The target is coenzyme PQQ synthesis protein D from Clostridia, or possibly one domain of it.

Target sequence: MSRVKIKDRNYLEQIPVKNPEFPWKENEQGIVTVDMVHKGLFDKLAQKLWITPKVSHIKLDRFGSFVWKQIDGSRSLIEIGILVKEEFGDKAEPLYERLAKYFDMLKNNRFVSYRKQ

Starting binder: DDDDYLGMLTFYFEDDDIDFYIEIIQYIDDDKDIKATVYVYDKNGKFIFKEILSDFSNEEEILEYVLKKLLNQ

Predicted starting complex, target first:
Amino acid sequence: MSRVKIKDRNYLEQIPVKNPEFPWKENEQGIVTVDMVHKGLFDKLAQKLWITPKVSHIKLDRFGSFVWKQIDGSRSLIEIGILVKEEFGDKAEPLYERLAKYFDMLKNNRFVSYRKQ
Amino acid sequence: DDDDYLGMLTFYFEDDDIDFYIEIIQYIDDDKDIKATVYVYDKNGKFIFKEILSDFSNEEEILEYVLKKLLNQ
């Protein structure tokens, strides 16, 4: 079932905003790389071990890159989904399950936040 | 067929002392459960190990876990 629960309907109406602390670039093919600068407690412990990088480069696949570029602080997940369906057609299915999971990952990694009222 | 693929993230590092990279691949399985698998490779693309994500909430936890596992070799 691709439908979300009733309590989850408001989730797709949320408006994501990119975290400005994570720079990003796209290449000529539209593939996005996000730079994660490791700060705070994790960086302090990891630098003690001498092998943890201060910056991770996170390369997104084609689907993730397209979605990332549609995040403008004005579009809801529903509106982004419409653009994703236009771009990928049936390859986007199951559309809102994929989007919801992708945004959960972005939120949990602090790449995005959701706009407040 | 393979409509269950959700996406892939690839982690690369700027530090010359880091000689591995990480792929995180997510799927929807036949039971409609979302699964995520972490694959770790050396710089030549040789497989080192994989780990199935069930309780990790962010990339820094994954990176810390991978580093600890590699150091305990």
């Amino acid at each position: 079932m691709s439908r979300v629960k009733i309590k989850d309907r408001n989730y797709l109406e949320q408006i994501p905003v990119k975290n400005p602390e994570f720079p990003w670039k796209e290449n000529e093919q539209g593939i996005v790389t996000v730079d994660m600068v490791h700060k705070g407690l994790f960086d302090k412990l990891a630098q003690k071990l001498w092998i943890t990088p201060k910056v991770s480069h996170i390369k997104l696949d084609r689907f993730g890159s397209f979605v990332w570029k549609q995040i403008d602080g004005s579009r809801s997940l529903i509106e982004i989904g419409i653009l994703v369906k236009e771009e990928f057609g049936d390859k986007a299915e199951p559309l809102y399950e994929r989007l919801a999971k992708y945004f959960d990952m972005l939120k949990n990694n602090r790449f995005v936040s959701y706009r407040k009222q | 067929d393979d409509d269950d693929y959700l996406g892939m993230l690839t982690f690369y590092f700027e530090d010359d002392d880091i000689d591995f990279y990480i792929e995180i691949i997510q799927y929807i399985d036949d039971d409609k459960d979302i699964k995520a698998t972490v694959y770790v490779y050396d710089k030549n693309g040789k497989f080192i190990f994989k780990e199935i994500l069930s309780d990790f909430s962010n990339e820094e936890e994954i990176l810390e876990y991978v580093l600890k596992k590699l150091l305990n070799q």

Every structure and binding outcome here comes from prediction, and nothing was measured in the lab.

The first design changed M to S at position 8, in the binder's first strand, and outperformed the start in silico. Both residues made backbone hydrogen bonds with the target's D61, so the contacts offered no clear explanation. Serine was carried forward.

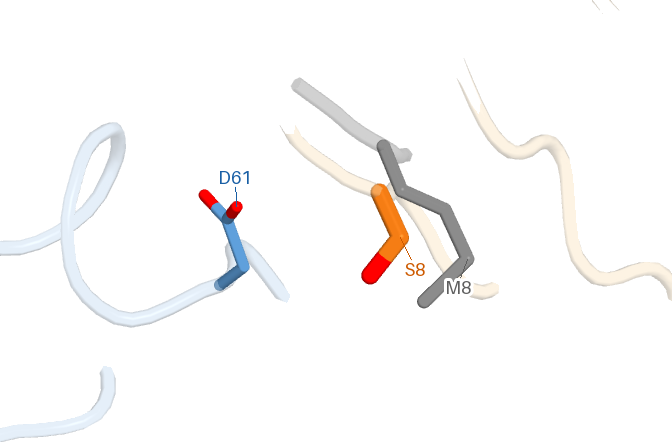
M to S at position 8 beside the target's D61, with the old side chain gray, the new one orange and target residues blue. The close-ups each come from a single predicted structure, whose polar contacts are dashed; the discussion ignores those that don't recur across predictions.

Next came I to F at position 28, in the second strand, and L to I at position 71, in the helix. Predicted binding matched the best design so far. Phenylalanine rested against the target's P94, which isoleucine had only grazed, while position 71 still met the target's L49. Neither edit was kept.

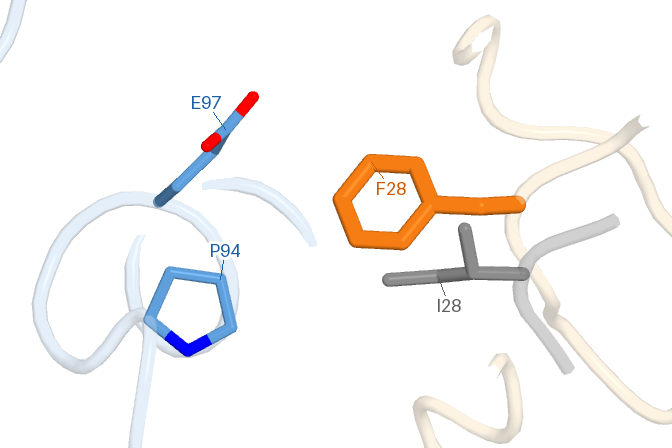
I to F at position 28, near the target's P94 and E97.

Changing L to Y at position 9 made no real difference in silico. Tyrosine lay against the same hydrophobic target residues as leucine: I58, L60 and M105. The patch apparently tolerated a ring without rewarding it, and leucine stayed.

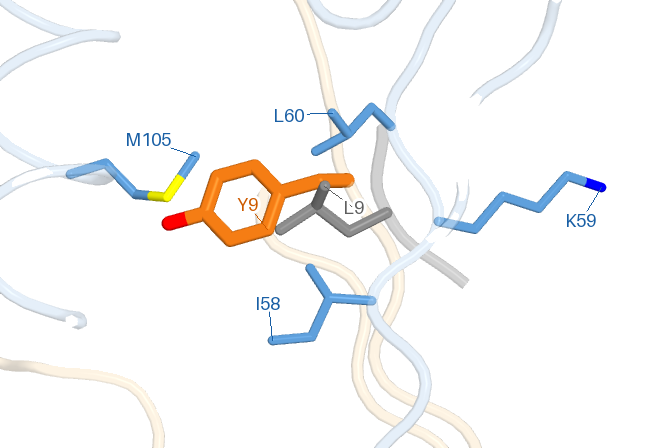
L to Y at position 9, with the target's I58, K59, L60 and M105.

With F to K at position 11, also in the first strand, the binder was predicted to bind more weakly. Phenylalanine had covered the target's I58, whereas lysine only brushed its H57, and the binder shifted. A flexible, charged side chain was probably a poor cover for that nonpolar surface.

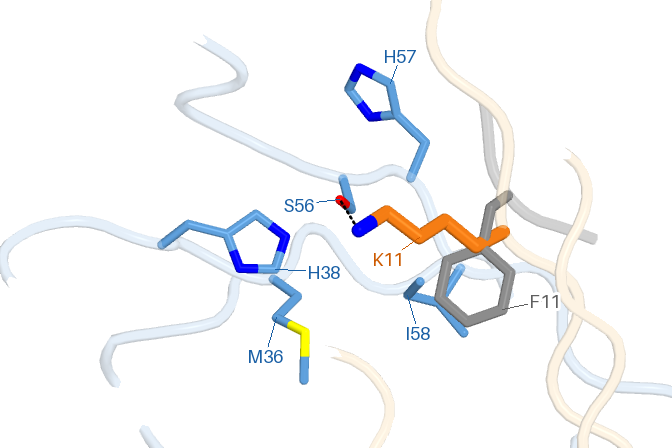
F to K at position 11, near the target's S56, H57 and I58.

L to R at position 71 made the binder more likely to bind, by the model. Leucine had touched the target's L49, while arginine found no lasting partner. Elsewhere, the binder's I34 gained contact with the target's E97. These changes did not readily explain the gain, but arginine was retained.

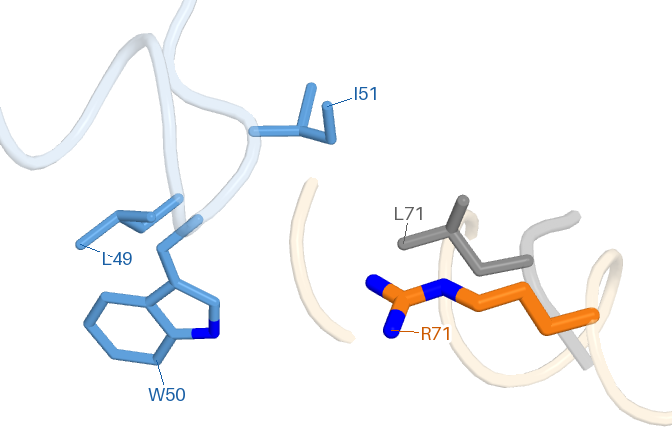
L to R at position 71, near the target's L49, W50 and I51.

Two helix edits, E to D at position 59 and L to Y at position 63, together underperformed in silico. The shorter aspartate lost glutamate's hydrogen bonds to the target's H38 and S56. Tyrosine kept leucine's contact with the target's P53, met its T52 and hydrogen-bonded to the backbone of its I51. Neither edit could be singled out, and both were dropped.

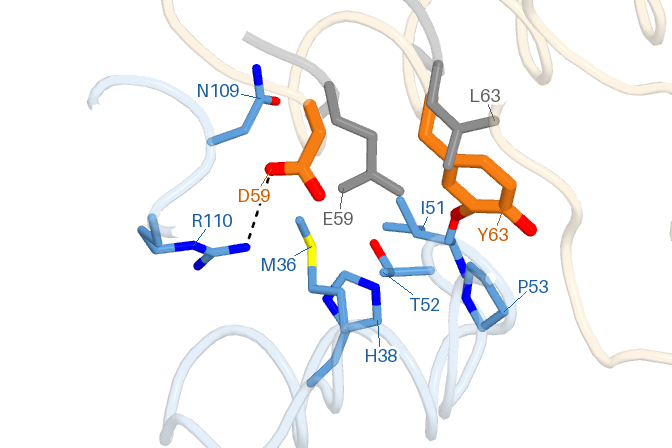
E to D at position 59 and L to Y at position 63, with the target's M36, H38, I51, P53 and N109.

I to W at position 34, in the third strand, was predicted to weaken binding greatly. Isoleucine had sat against the target's E97 and K101, but tryptophan met its M105 instead. The binder moved, and its Y5, L6 and S8 lost hydrogen bonds to the target's D61 and R98. The bulky ring may not have fitted the earlier arrangement.

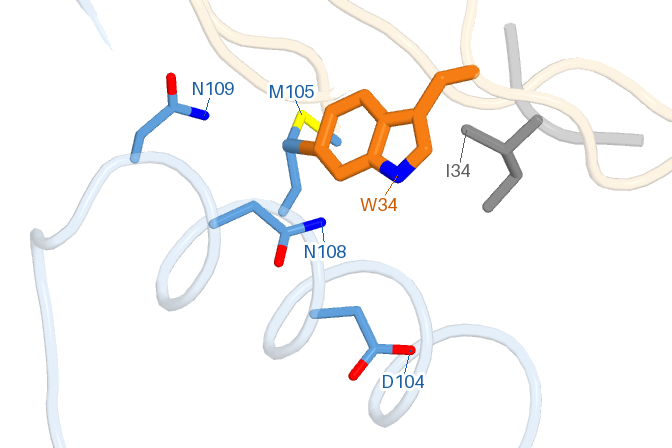
I to W at position 34, with the old binder laid onto the new pose, near the target's D104, M105 and N108.

Pairing I to M at loop position 18 with I to N at position 34 left the binder less likely to bind, by the model. Position 18 let go of the target's I51 and P53, and position 34 of its E97 and K101. The binder shifted and lost backbone pairing with the target's V55 and D61. Either lost isoleucine could have mattered.

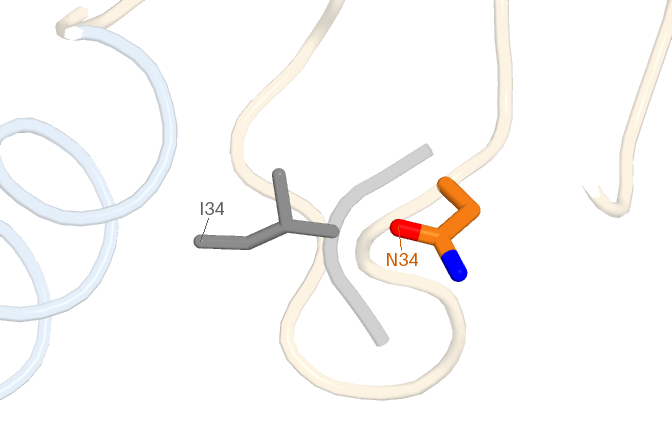
I to N at position 34, with the old binder laid onto the new pose and no target residue close enough to draw.

G to K at loop position 7, with L to I at position 63, underperformed badly in silico. Lysine's backbone hydrogen-bonded to the target's D61, which glycine had scarcely reached, and position 63 moved from the target's P53 to its F42. In the altered pose, the binder's S8 no longer paired with the target's D61. Glycine's flexibility or leucine's shape may have been missed.

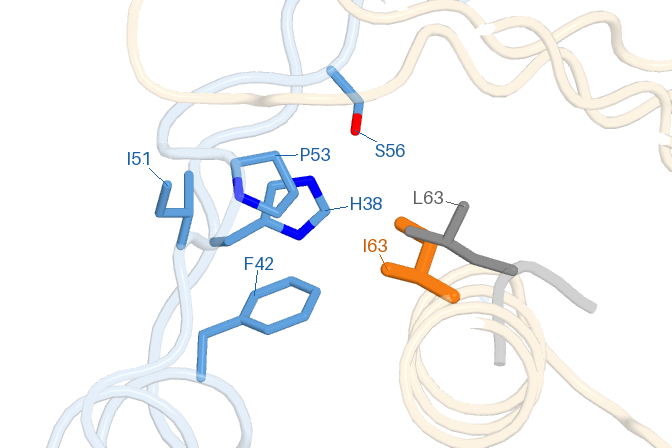
L to I at position 63, near the target's F42, I51 and P53.

With S to P at position 8 and L to V at helix position 67, the binder was far less likely to bind, by the model. It could not be placed reliably, so its new contacts were unknown. Proline lacks the backbone NH used in strand pairing, which could have disrupted serine's link to the target's D61. Valine might also have fallen short of the target's I51, which leucine had touched.

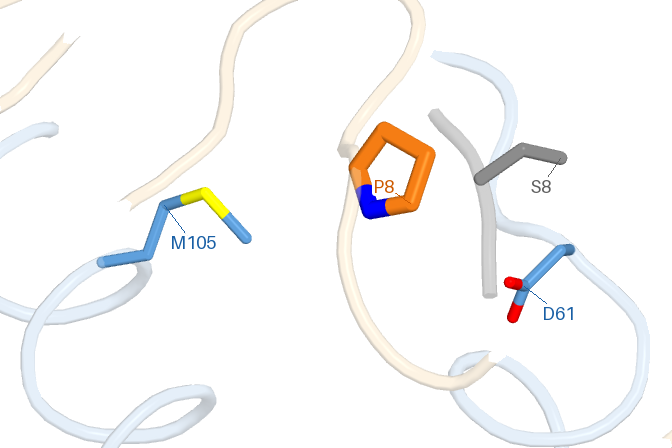
S to P at position 8, with the target's D61 and M105.

Y to W at position 12 and I to R at position 34 left predicted binding about level. Tryptophan kept tyrosine's backbone pairing with the target's H57 but lost contact with its K59. As the binder shifted, arginine traded the target's E97 and K101 for its N108 and a salt bridge to its D104. Gains and losses may have cancelled, and neither edit stayed.

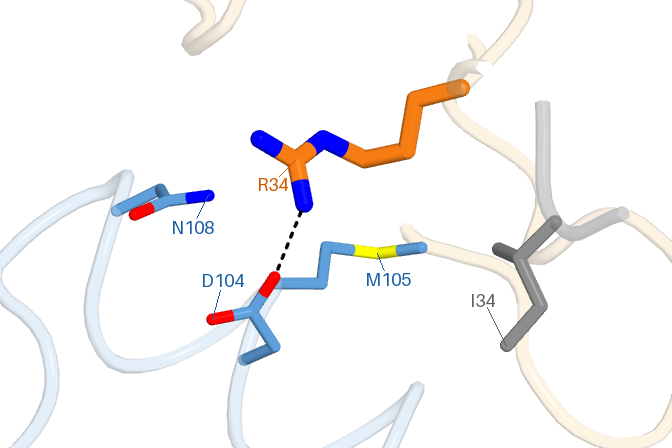
I to R at position 34, with the old binder laid onto the new pose, beside the target's D104, M105 and N108.

S to M at position 8, restoring the starting residue, underperformed in silico. Backbone bonds to the target's D61 remained, though the binder's Y5 lost its hydrogen bond to that residue. This agreed with the first design: small, polar serine seemed to suit the spot better than methionine.

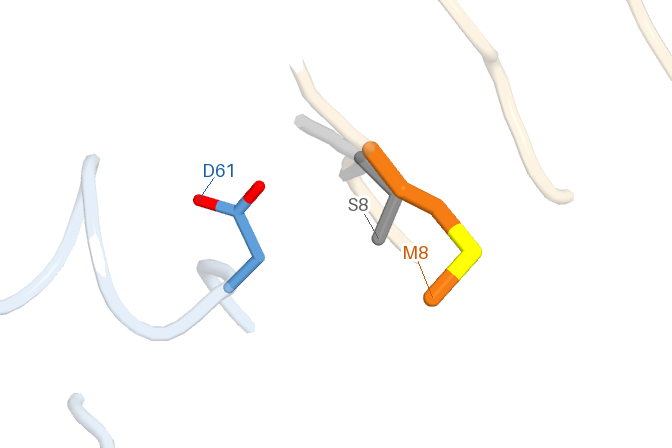
S to M at position 8, beside the target's D61.

After I to V at position 18, the binder was predicted to bind more weakly. Isoleucine had spanned the target's I51 and P53, while valine, one carbon smaller, reached only the proline. That lost hydrophobic contact plausibly explained the decline.

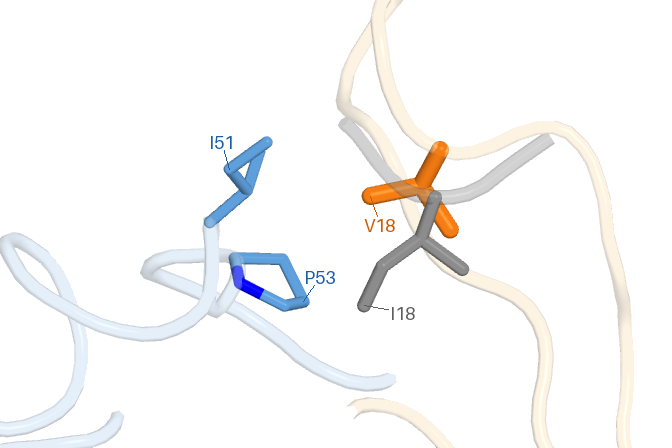
I to V at position 18, with the target's I51 and P53.

K to L at position 32, in the third strand, combined with E to A at position 59 to outperform the best design so far in silico. Neither residue at 32 held a steady contact. Alanine gave up glutamate's hydrogen bonds to the target's H38 and S56 but kept the contact with its M36 and the backbone bond to its N109. The binder's neighboring E60 now hydrogen-bonded to the target's H38, perhaps compensating. Both edits were kept, with their separate effects unknown.

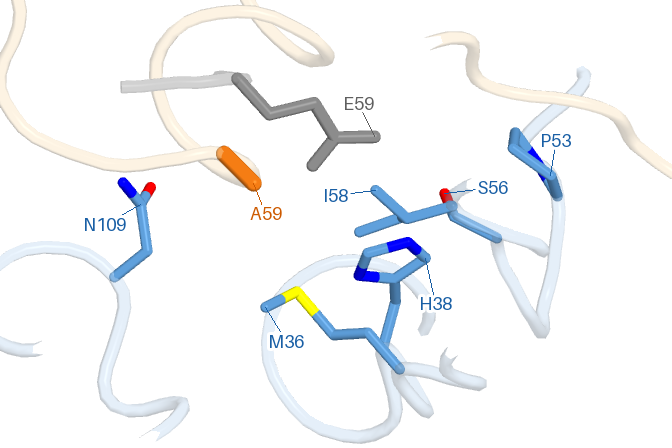
E to A at position 59, with the target's M36, H38, S56 and N109.

I to D at position 34 and R to Y at position 71 were together predicted to weaken binding sharply. Aspartate lost isoleucine's contact with the target's K101. Tyrosine met the target's L49 and I51, where arginine had by now been touching its W50. The binder shifted and its S8 lost backbone pairing, which the new helix contacts apparently could not offset.

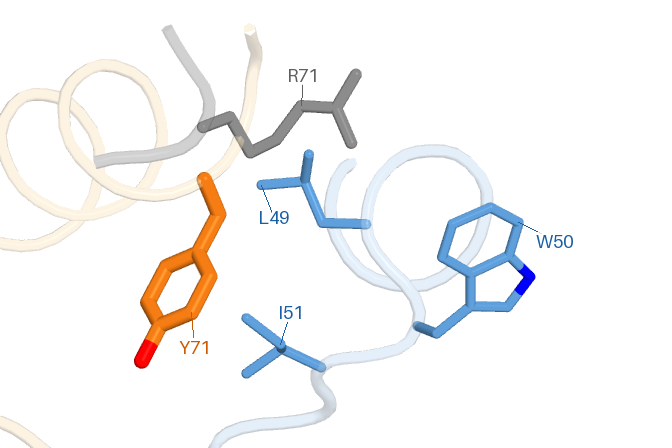
R to Y at position 71, near the target's L49, W50 and I51.

E to N at position 14, in the first strand, with E to Y at helix position 60, made binding much less likely, by the model. Asparagine hydrogen-bonded to the target's H57, which glutamate had leaned against. Tyrosine made only a backbone bond to the target's N109, giving up a salt bridge to its R110, a hydrogen bond to its H38 and contact with its M36 and L41.

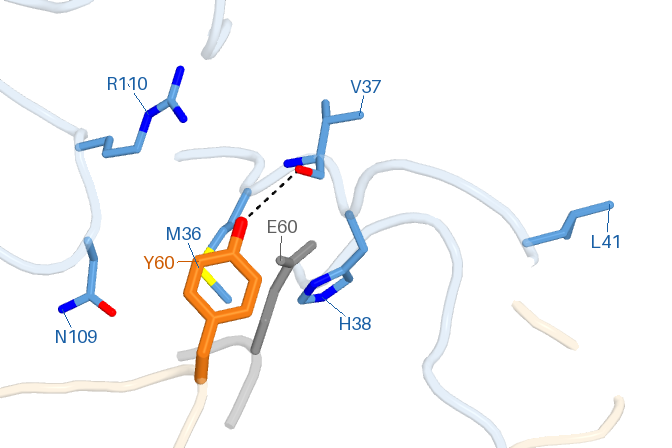
E to Y at position 60, with the target's M36, H38, L41, N109 and R110.

On its own, E to N at position 14 left predicted binding essentially unchanged and was not kept. Asparagine again hydrogen-bonded to the target's H57. This pointed to position 60, and probably its lost charge pairing, as the source of the previous drop.

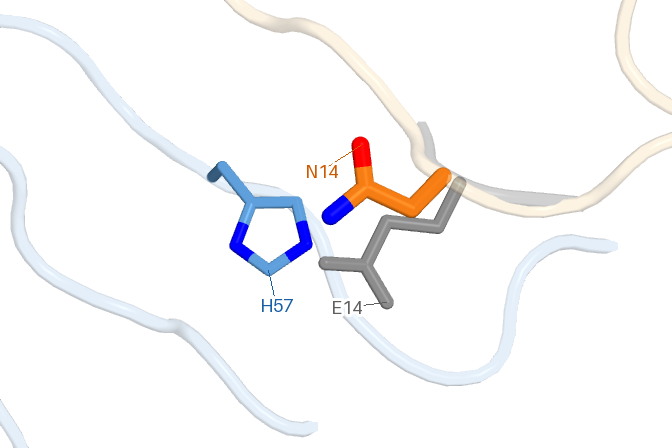
E to N at position 14, beside the target's H57.

S to E at position 57, in the loop before the helix, performed about the same in silico. Serine had skimmed the target's N108 and N109, and glutamate skimmed only the former. This peripheral position seemed to contribute little, so serine remained.

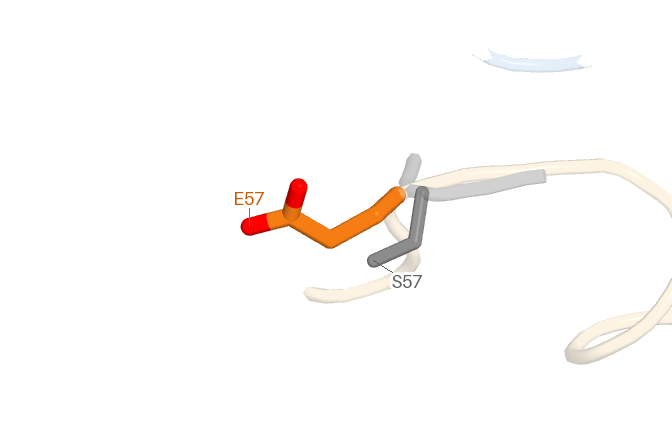
S to E at position 57, with no target residue close enough to draw.

D to Q at loop position 17, with Q to L at position 26 in the second strand, was predicted to bind far more tightly. Position 17 only grazed the target's I51 before and after. Leucine settled against the target's M105, where glutamine had held no steady contact. The binder shifted, its L6 gaining the target's F63 and K91 and its G7 a backbone bond to the target's D61. The new hydrophobic contact was a plausible cause, though neither edit was tested alone.

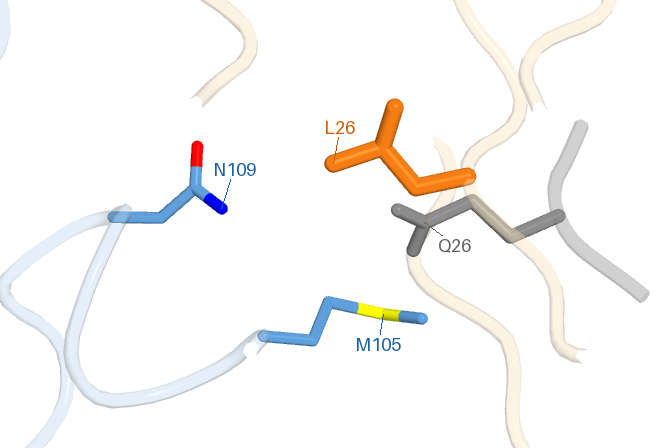
Q to L at position 26, with the old binder laid onto the new pose, near the target's M105 and N109.

That design was the best overall, far outperforming the start in silico with a confidently predicted interface. It carried S8, Q17, L26, L32, A59 and R71.

Final binder: DDDDYLGSLTFYFEDDQIDFYIEIILYIDDDLDIKATVYVYDKNGKFIFKEILSDFSNAEEILEYVLKKLRNQ

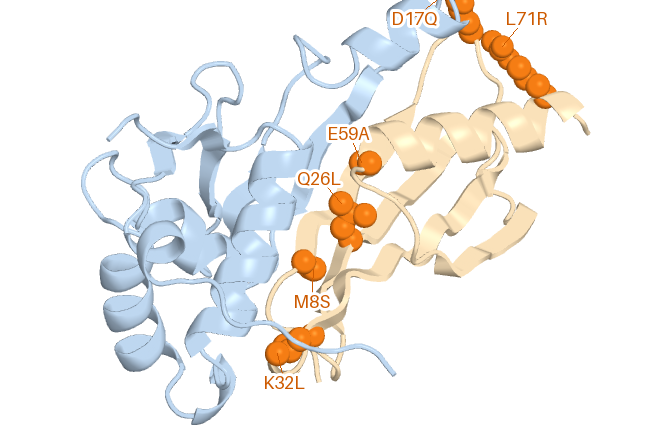
The whole final complex, with the target pale blue, the binder pale orange and side chains that differ from the start as orange spheres.

Against this target, the predictions favored a binder strand whose positions 8, 10, 12 and 14 paired through the backbone with the target's K54 to D61 stretch, with serine preferred to methionine at 8. They also favored hydrophobic side chains at binder positions 9, 11, 26 and 34, which together covered the target's I58, L60, M105 and F111. In the helix, the best designs kept leucine at 63 near the target's P53 and glutamate at 60 for polar contacts, although its partners changed with the pose. Arginine beat leucine at 71. Isoleucine beat valine at 18, though that contact was absent from the final pose.

The predictions argued against lysine at 11, tryptophan at 34 and probably tyrosine at 60. Proline at 8 and asparagine or aspartate at 34 also looked risky, but each was tried only alongside another edit.